Substitutions in a minibinder against an archaeal protein adenylyltransferase

Target, an archaeal protein adenylyltransferase: MDEKLQLSEEIKNKIISILVRHGIKKILVFGSYARNEATPHSDLDLIVEFPEGSTLLDHIGIEFELSEILNMKIDLLSQNGISPYIKDKIMKEAIVIYG

Starting minibinder, 78 residues: QPLITIDDIKEFRDRSLKQFADAAAKKESKETKESYFNSFLRLKRLLIEEANRQGTLTDEMVEVLDATEEANLAVVNQ

The target site combined a hydrophobic helical surface (Leu56, Leu57, Ile60, Phe64) with a polar patch (His41, Asp43, Glu63, Lys73, Asp75). The binder met it mainly with its first two helices. All structures and binding changes here were computed, not measured.

Each step altered the parent, meaning the best design so far. Residues belong to the binder unless assigned to the target.

Step 1. Q19F and L43A replaced Gln19, which lay against target Phe64 from helix 1, and Leu43, which contacted target Ile60, Glu63 and Phe64 from helix 2. Binding was computed to be weaker. No reliable pose emerged, but alanine may have left a hydrophobic gap that the new ring could not offset.

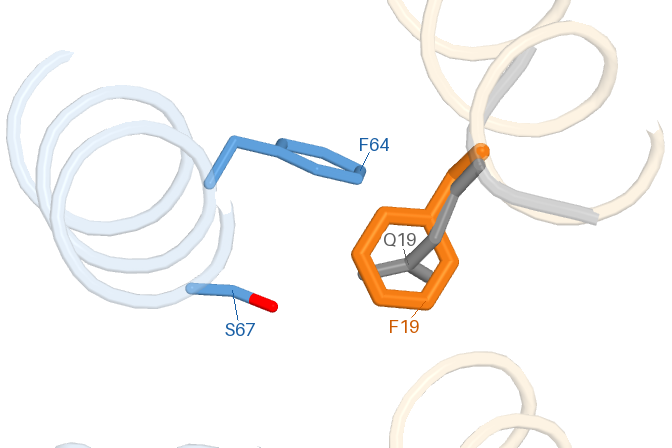
Q19F near target Phe64 and Ser67, overlaid on the parent's pose, with the old side chain gray, the new one orange and target residues blue. The close-ups each come from a single predicted structure, whose polar contacts are dashed; some don't hold up in repeat predictions, and the text doesn't count them.

Step 2. R15K, L47E and E50D changed Arg15, which rested on target Phe64, Leu47, on target Leu56 and Ile60, and Glu50, on target Leu56. The prediction flagged an affinity loss. The pose was uncertain, though a charged glutamate would plausibly suit leucine's greasy surroundings poorly.

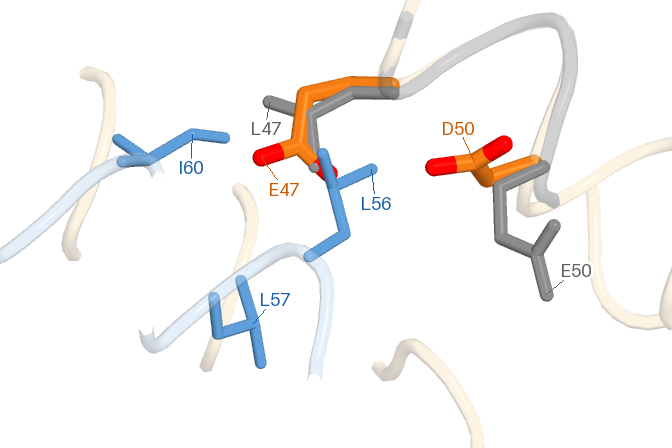
L47E and E50D beside target Leu56, Leu57 and Ile60, overlaid on the parent's pose.

Step 3. S35R, L46F and E50N all fell in helix 2. Ser35 had hydrogen-bonded to target Asp43 and touched target Lys73, while Leu46 and Glu50 met target Leu56. The variant showed a large loss in predicted affinity and could not be placed reliably. Arginine may have been too big, or too positive, beside the target lysine.

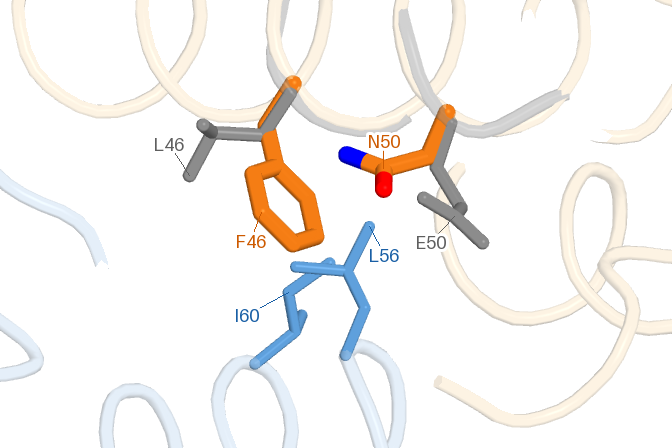
L46F and E50N near target Leu56 and Ile60, superimposed on the parent's pose.

Step 4. R15G and S16V replaced neighbours that both leaned on target Phe64. Relative to the parent, the pair was predicted to strongly disfavor complex formation. The model settled on no dependable pose. Glycine offers no side chain to cover a ring, and both new residues tend to form helices less readily than arginine.

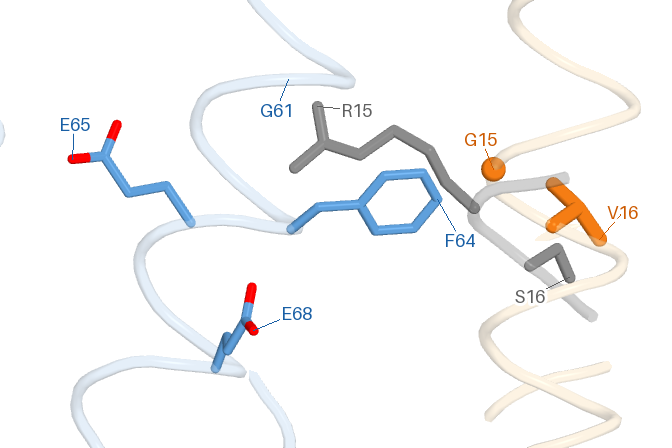
R15G and S16V with target Gly61, Phe64, Glu65 and Glu68.

Step 5. E31D shortened a residue touching target His41, and R42E reversed a charge that formed salt bridges with target Glu63 and Asp75. Predicted binding was severely impaired. The new contacts were unresolved, but a glutamate facing two acids would be expected to repel them.

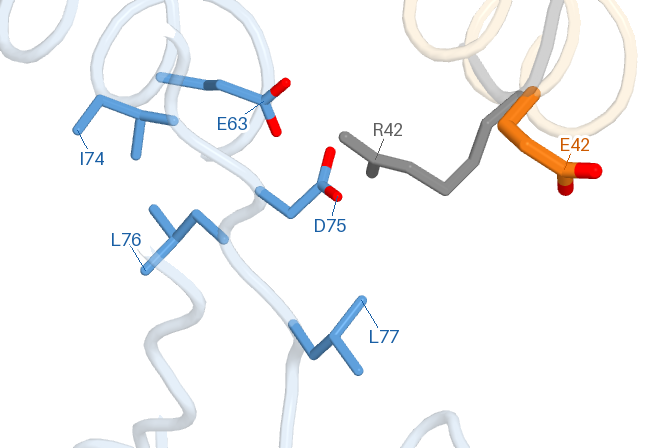
R42E near target Glu63, Ile74 and Asp75, overlaid on the parent's pose.

Step 6. R42G removed the same salt-bridging side chain, and L47I reshaped the leucine against target Leu56 and Ile60. In the model, the pair seemed unfavorable to binding and left the pose in doubt. The drop was milder than in step 5, as might follow if losing an attraction cost less than adding a repulsion, although the accompanying substitutions differed.

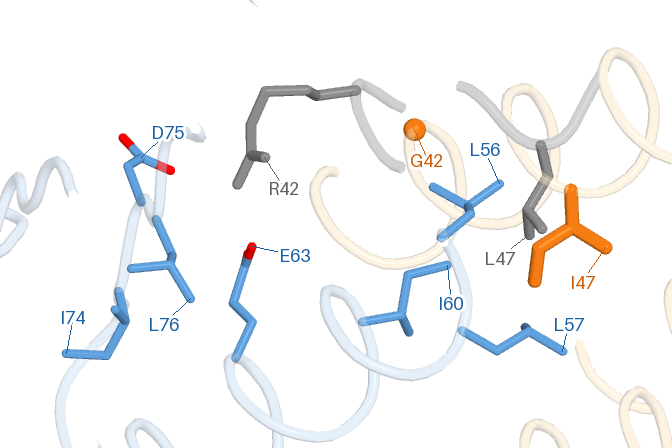
L47I and R42G with target Leu56, Ile60, Glu63 and Asp75.

Step 7. I4A trimmed a loop residue that grazed target Leu56, and R15V replaced the arginine on target Phe64. Much weaker binding was computed, with no trustworthy pose. Short, branched valine may have failed to cover the ring as arginine had.

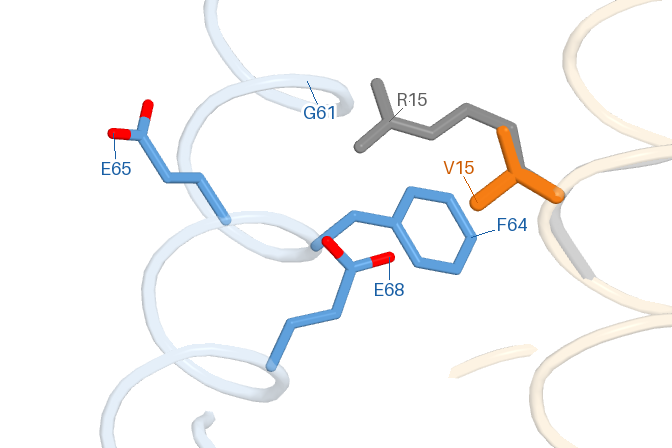
R15V near target Phe64 and Glu68, superimposed on the parent's pose.

Step 8. I4V, K26R and S39E changed Ile4, at the edge of target Leu56, Lys26, hydrogen-bonded to target Asn71, and Ser39, which hydrogen-bonded to target Glu63 and touched target Lys73. The model flagged a loss of affinity but could not position the binder with confidence. S39E, the least conservative substitution, may have crowded an acid against target Glu63 and Asp75.

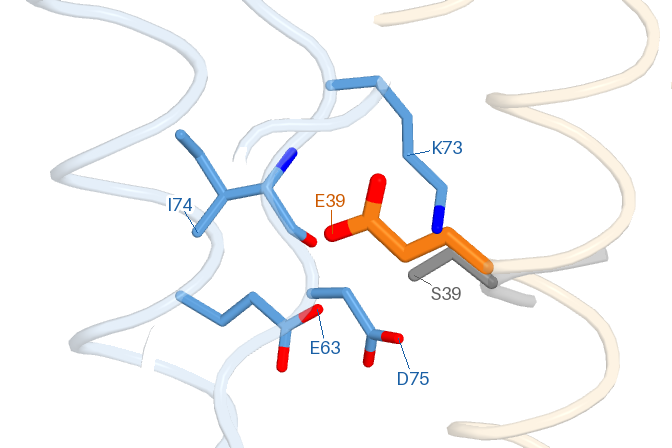
S39E with target Glu63, Lys73 and Asp75.

Step 9. R15F, T32N and L46Y replaced Arg15 on target Phe64, Thr32, which had no lasting contact, and Leu46 on target Leu56. Predicted affinity fell sharply, and the binding geometry was unclear. As in step 3, an aromatic ring may have been too bulky for position 46, although the loss of Arg15 could equally have been responsible.

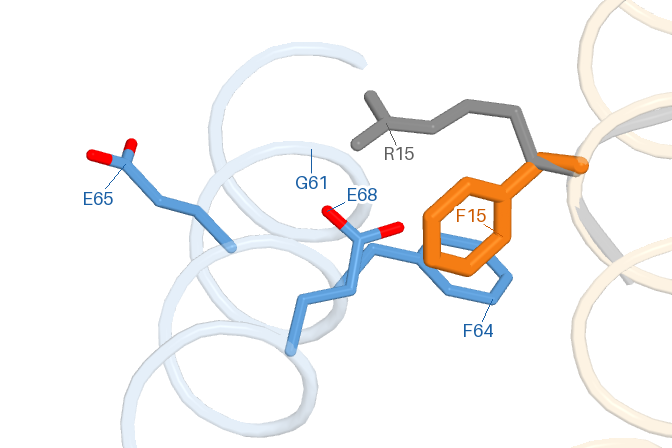
R15F near target Phe64 and Glu68, overlaid on the parent's pose.

Step 10. Q1S, E11D and E63A altered Gln1, which brushed target Ser54, and the binder's Glu11 and Glu63, neither in steady contact. The set was predicted to leave complex formation essentially unaffected. None of the new residues held a contact. Ser39 gained hydrogen bonds to target Lys73 and Asp75, while Glu31 let go of target His41 and Leu43 of target Glu63, shifts that may have cancelled out.

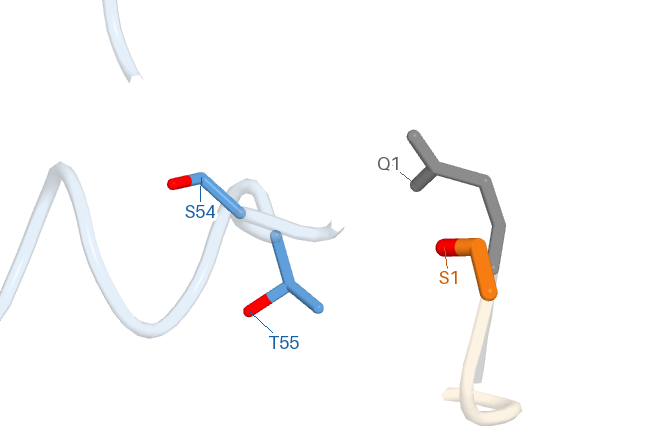
Q1S beside target Ser54 and Thr55.

Step 11. K26R replaced the lysine hydrogen-bonded to target Asn71, and T32Q lengthened a helix 2 residue with no lasting contact. Predicted binding improved, and the variant became the parent. Arg26 only skimmed target Asn71, but Gln32 now lay against target His41. Its longer reach offered a plausible explanation, though it was not tested alone. Ser39 again bonded to target Lys73 and Asp75, which had not sufficed in step 10.

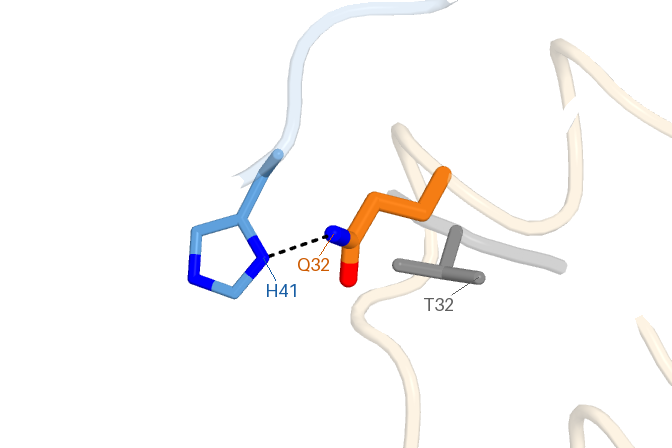
T32Q beside target His41.

Step 12. S16D, L46I and L47Y changed Ser16, now only grazing target Phe64, Leu46, on target Leu56, and Leu47, on target Ile60. In the model, they seemed highly unfavorable to binding, and no convincing pose formed. Altered branching and a larger ring may have spoiled the hydrophobic fit, or aspartate may have been unwelcome beside target Phe64.

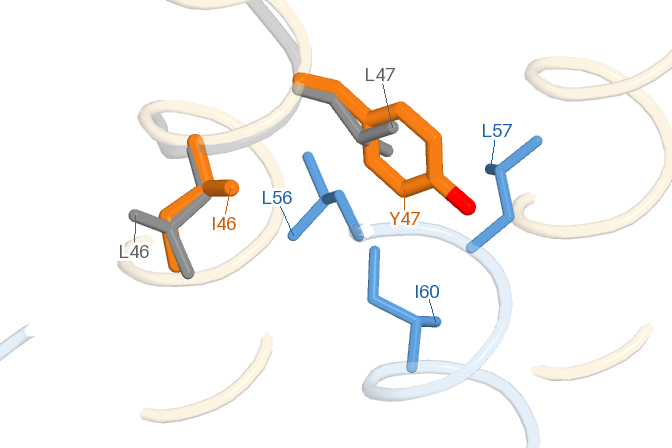
L47Y and L46I near target Leu56, Leu57 and Ile60, superimposed on the parent's pose.

Step 13. K27G and T56V changed loop residues without steady target contacts, while L43F enlarged the leucine on target Ile60. Binding was computed to be much tighter, and all three were carried forward. Phe43 contacted both target Ile60 and Glu63, and Tyr36 gained a hydrogen bond to the backbone of target Lys73. Three pairings lapsed: Pro2 with target Thr55, Arg42 with target Asp75, and Glu50 with target Leu56. The ring probably filled the interface better, although Gly27 and Val56, still out of contact, could have helped through the loops' shape.

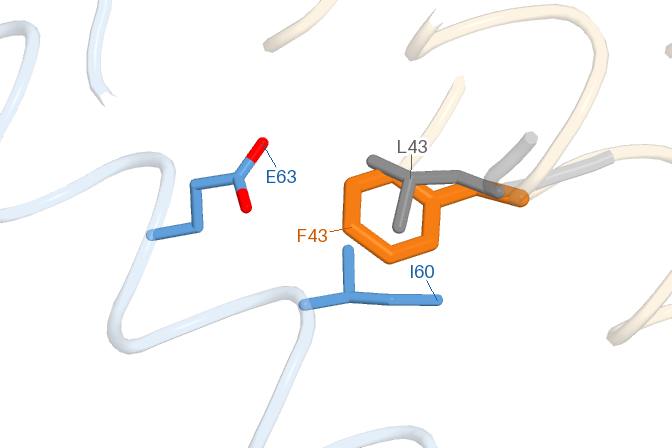
L43F with target Ile60 and Glu63.

Step 14. R15F and S35G replaced Arg15, which now paired with target Glu68 as well as covering target Phe64, and Ser35, which bonded to target Asp43 and touched target Lys73. The prediction flagged a large affinity loss. Phe15 still met target Phe64 but lacked the salt bridge, and Gly35 lost the hydrogen bond and scarcely reached target Lys73. Lys18 picked up target Glu68 and Pro2 returned to target Thr55, apparently without making up for the two lost polar links.

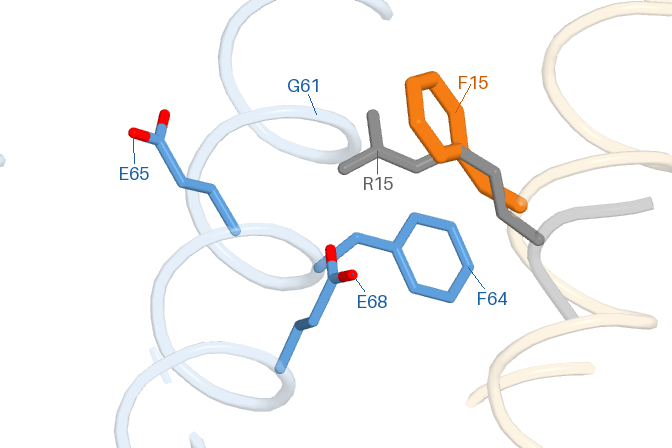
R15F with target Gly61, Phe64, Glu65 and Glu68.

Step 15. K33R and E34M changed two helix 2 residues with no persistent target contact. The variant showed no real change in predicted affinity, and the parent was kept. Neither new side chain engaged the target, so their chemistry probably mattered little there.

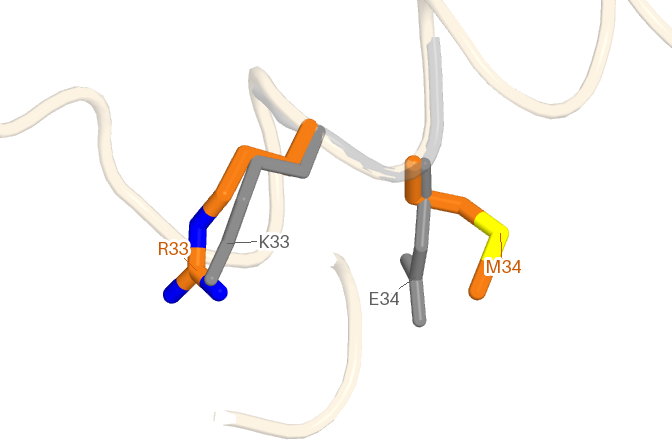
K33R and E34M, with no target residue near enough to show.

Step 16. R26Y replaced the arginine skimming target Asn71, and Y36S replaced the tyrosine that lay along target Lys73 and bonded to its backbone. Relative to the parent, the pair was predicted to strongly disfavor complex formation. Tyr26 made no steady contact, and Ser36 still touched target Lys73 but lost the hydrogen bond, presumably for lack of reach. Arg42 regained its salt bridge to target Asp75 without rescuing the variant.

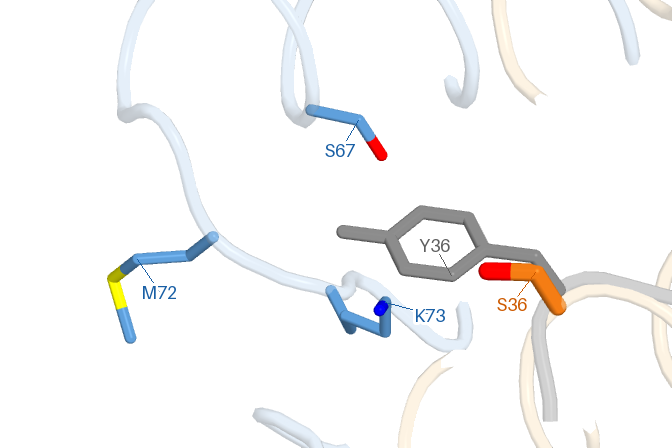
Y36S with target Ser67, Met72 and Lys73.

Step 17. E31K, N52A and E63A changed Glu31 and Asn52 in helix 2 and the binder's Glu63 in helix 3, none in steady contact in this parent. Predicted binding was badly impaired, and the pose was unreliable. The contacts did not explain this. E63A had appeared harmless in step 10, which cast some suspicion on the other two.

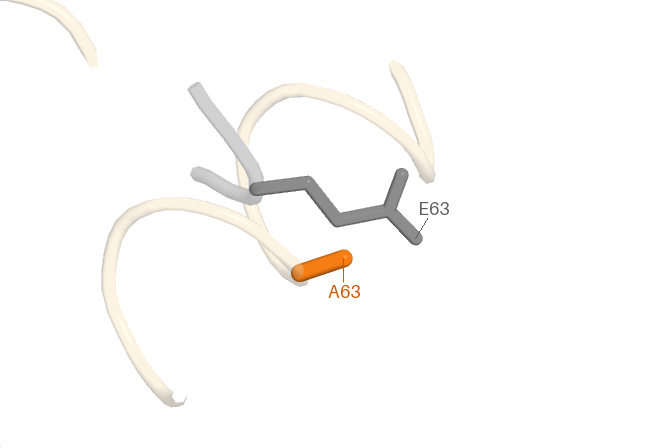
E63A overlaid on the parent's pose, with no target residue near enough to show.

Step 18. F43L restored leucine where phenylalanine met target Ile60 and Glu63, and L47V shortened the residue on target Leu56 and Ile60. In the model, the pair seemed very unfavorable to binding. Leu43 kept only target Ile60, Val47 hardly reached either partner, and Ser35 slipped off target Lys73, although Pro2 and Glu50 recovered their old contacts. The hydrophobic centre was probably underfilled, with the two substitutions' shares unknown.

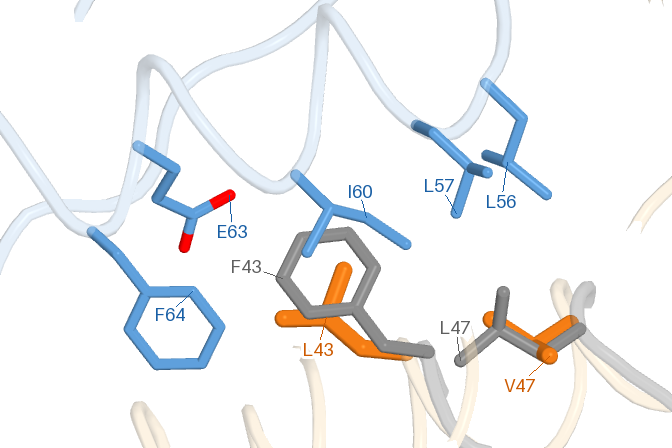
F43L and L47V with target Leu56, Ile60, Glu63 and Phe64.

Step 19. I6L and F20M in helix 1 accompanied E63A in helix 3, all at positions without lasting target contacts. Computed binding was practically unaltered, and the parent stayed. The new residues also remained clear of the target, and the two hydrophobic swaps presumably preserved the fold.

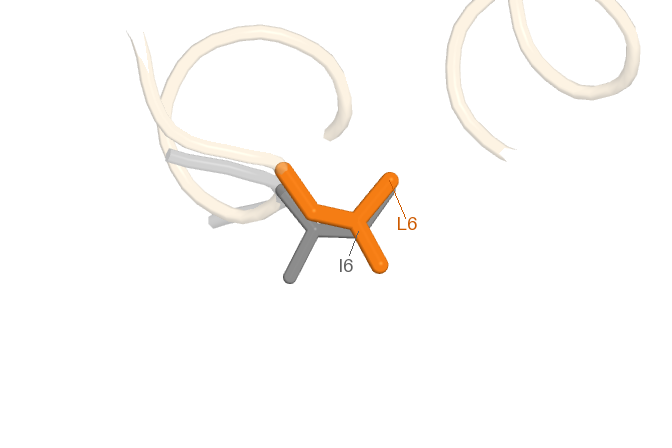
I6L, with no target residue near enough to show.

The best design came from step 13 and carried K26R, K27G, T32Q, L43F and T56V. It had a confidently modelled interface and was predicted to bind far better than the start.

Final sequence: QPLITIDDIKEFRDRSLKQFADAAARGESKEQKESYFNSFLRFKRLLIEEANRQGVLTDEMVEVLDATEEANLAVVNQ

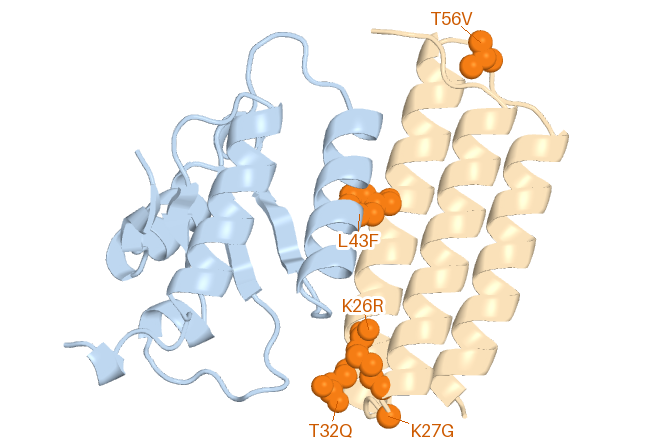
The final complex, with the target pale blue, the binder pale orange and side chains that differ from the start as orange spheres.

The predictions favored a well-filled hydrophobic centre: Phe43 against target Ile60 and Glu63, Leu46 and Leu47 around target Leu56, and Phe12, though never varied, across target Ile60 and Phe64. At position 15 they favored arginine, which could both cover target Phe64 and pair with target Glu68, with Gln19 alongside.

At the polar patch they favored hydrogen-bonding side chains of suitable length: small serines at 35 and 39 for target Asp43, Lys73 and Asp75, Tyr36 reaching the backbone of target Lys73, and Gln32 packing against and bonding to target His41.

The predictions argued against acids at 39, 42 or 47, rings at 46 or 47, smaller side chains at 36, 43 or 47, and replacing Arg15 or Ser35. Every step combined substitutions, so these single-position preferences remain inferences.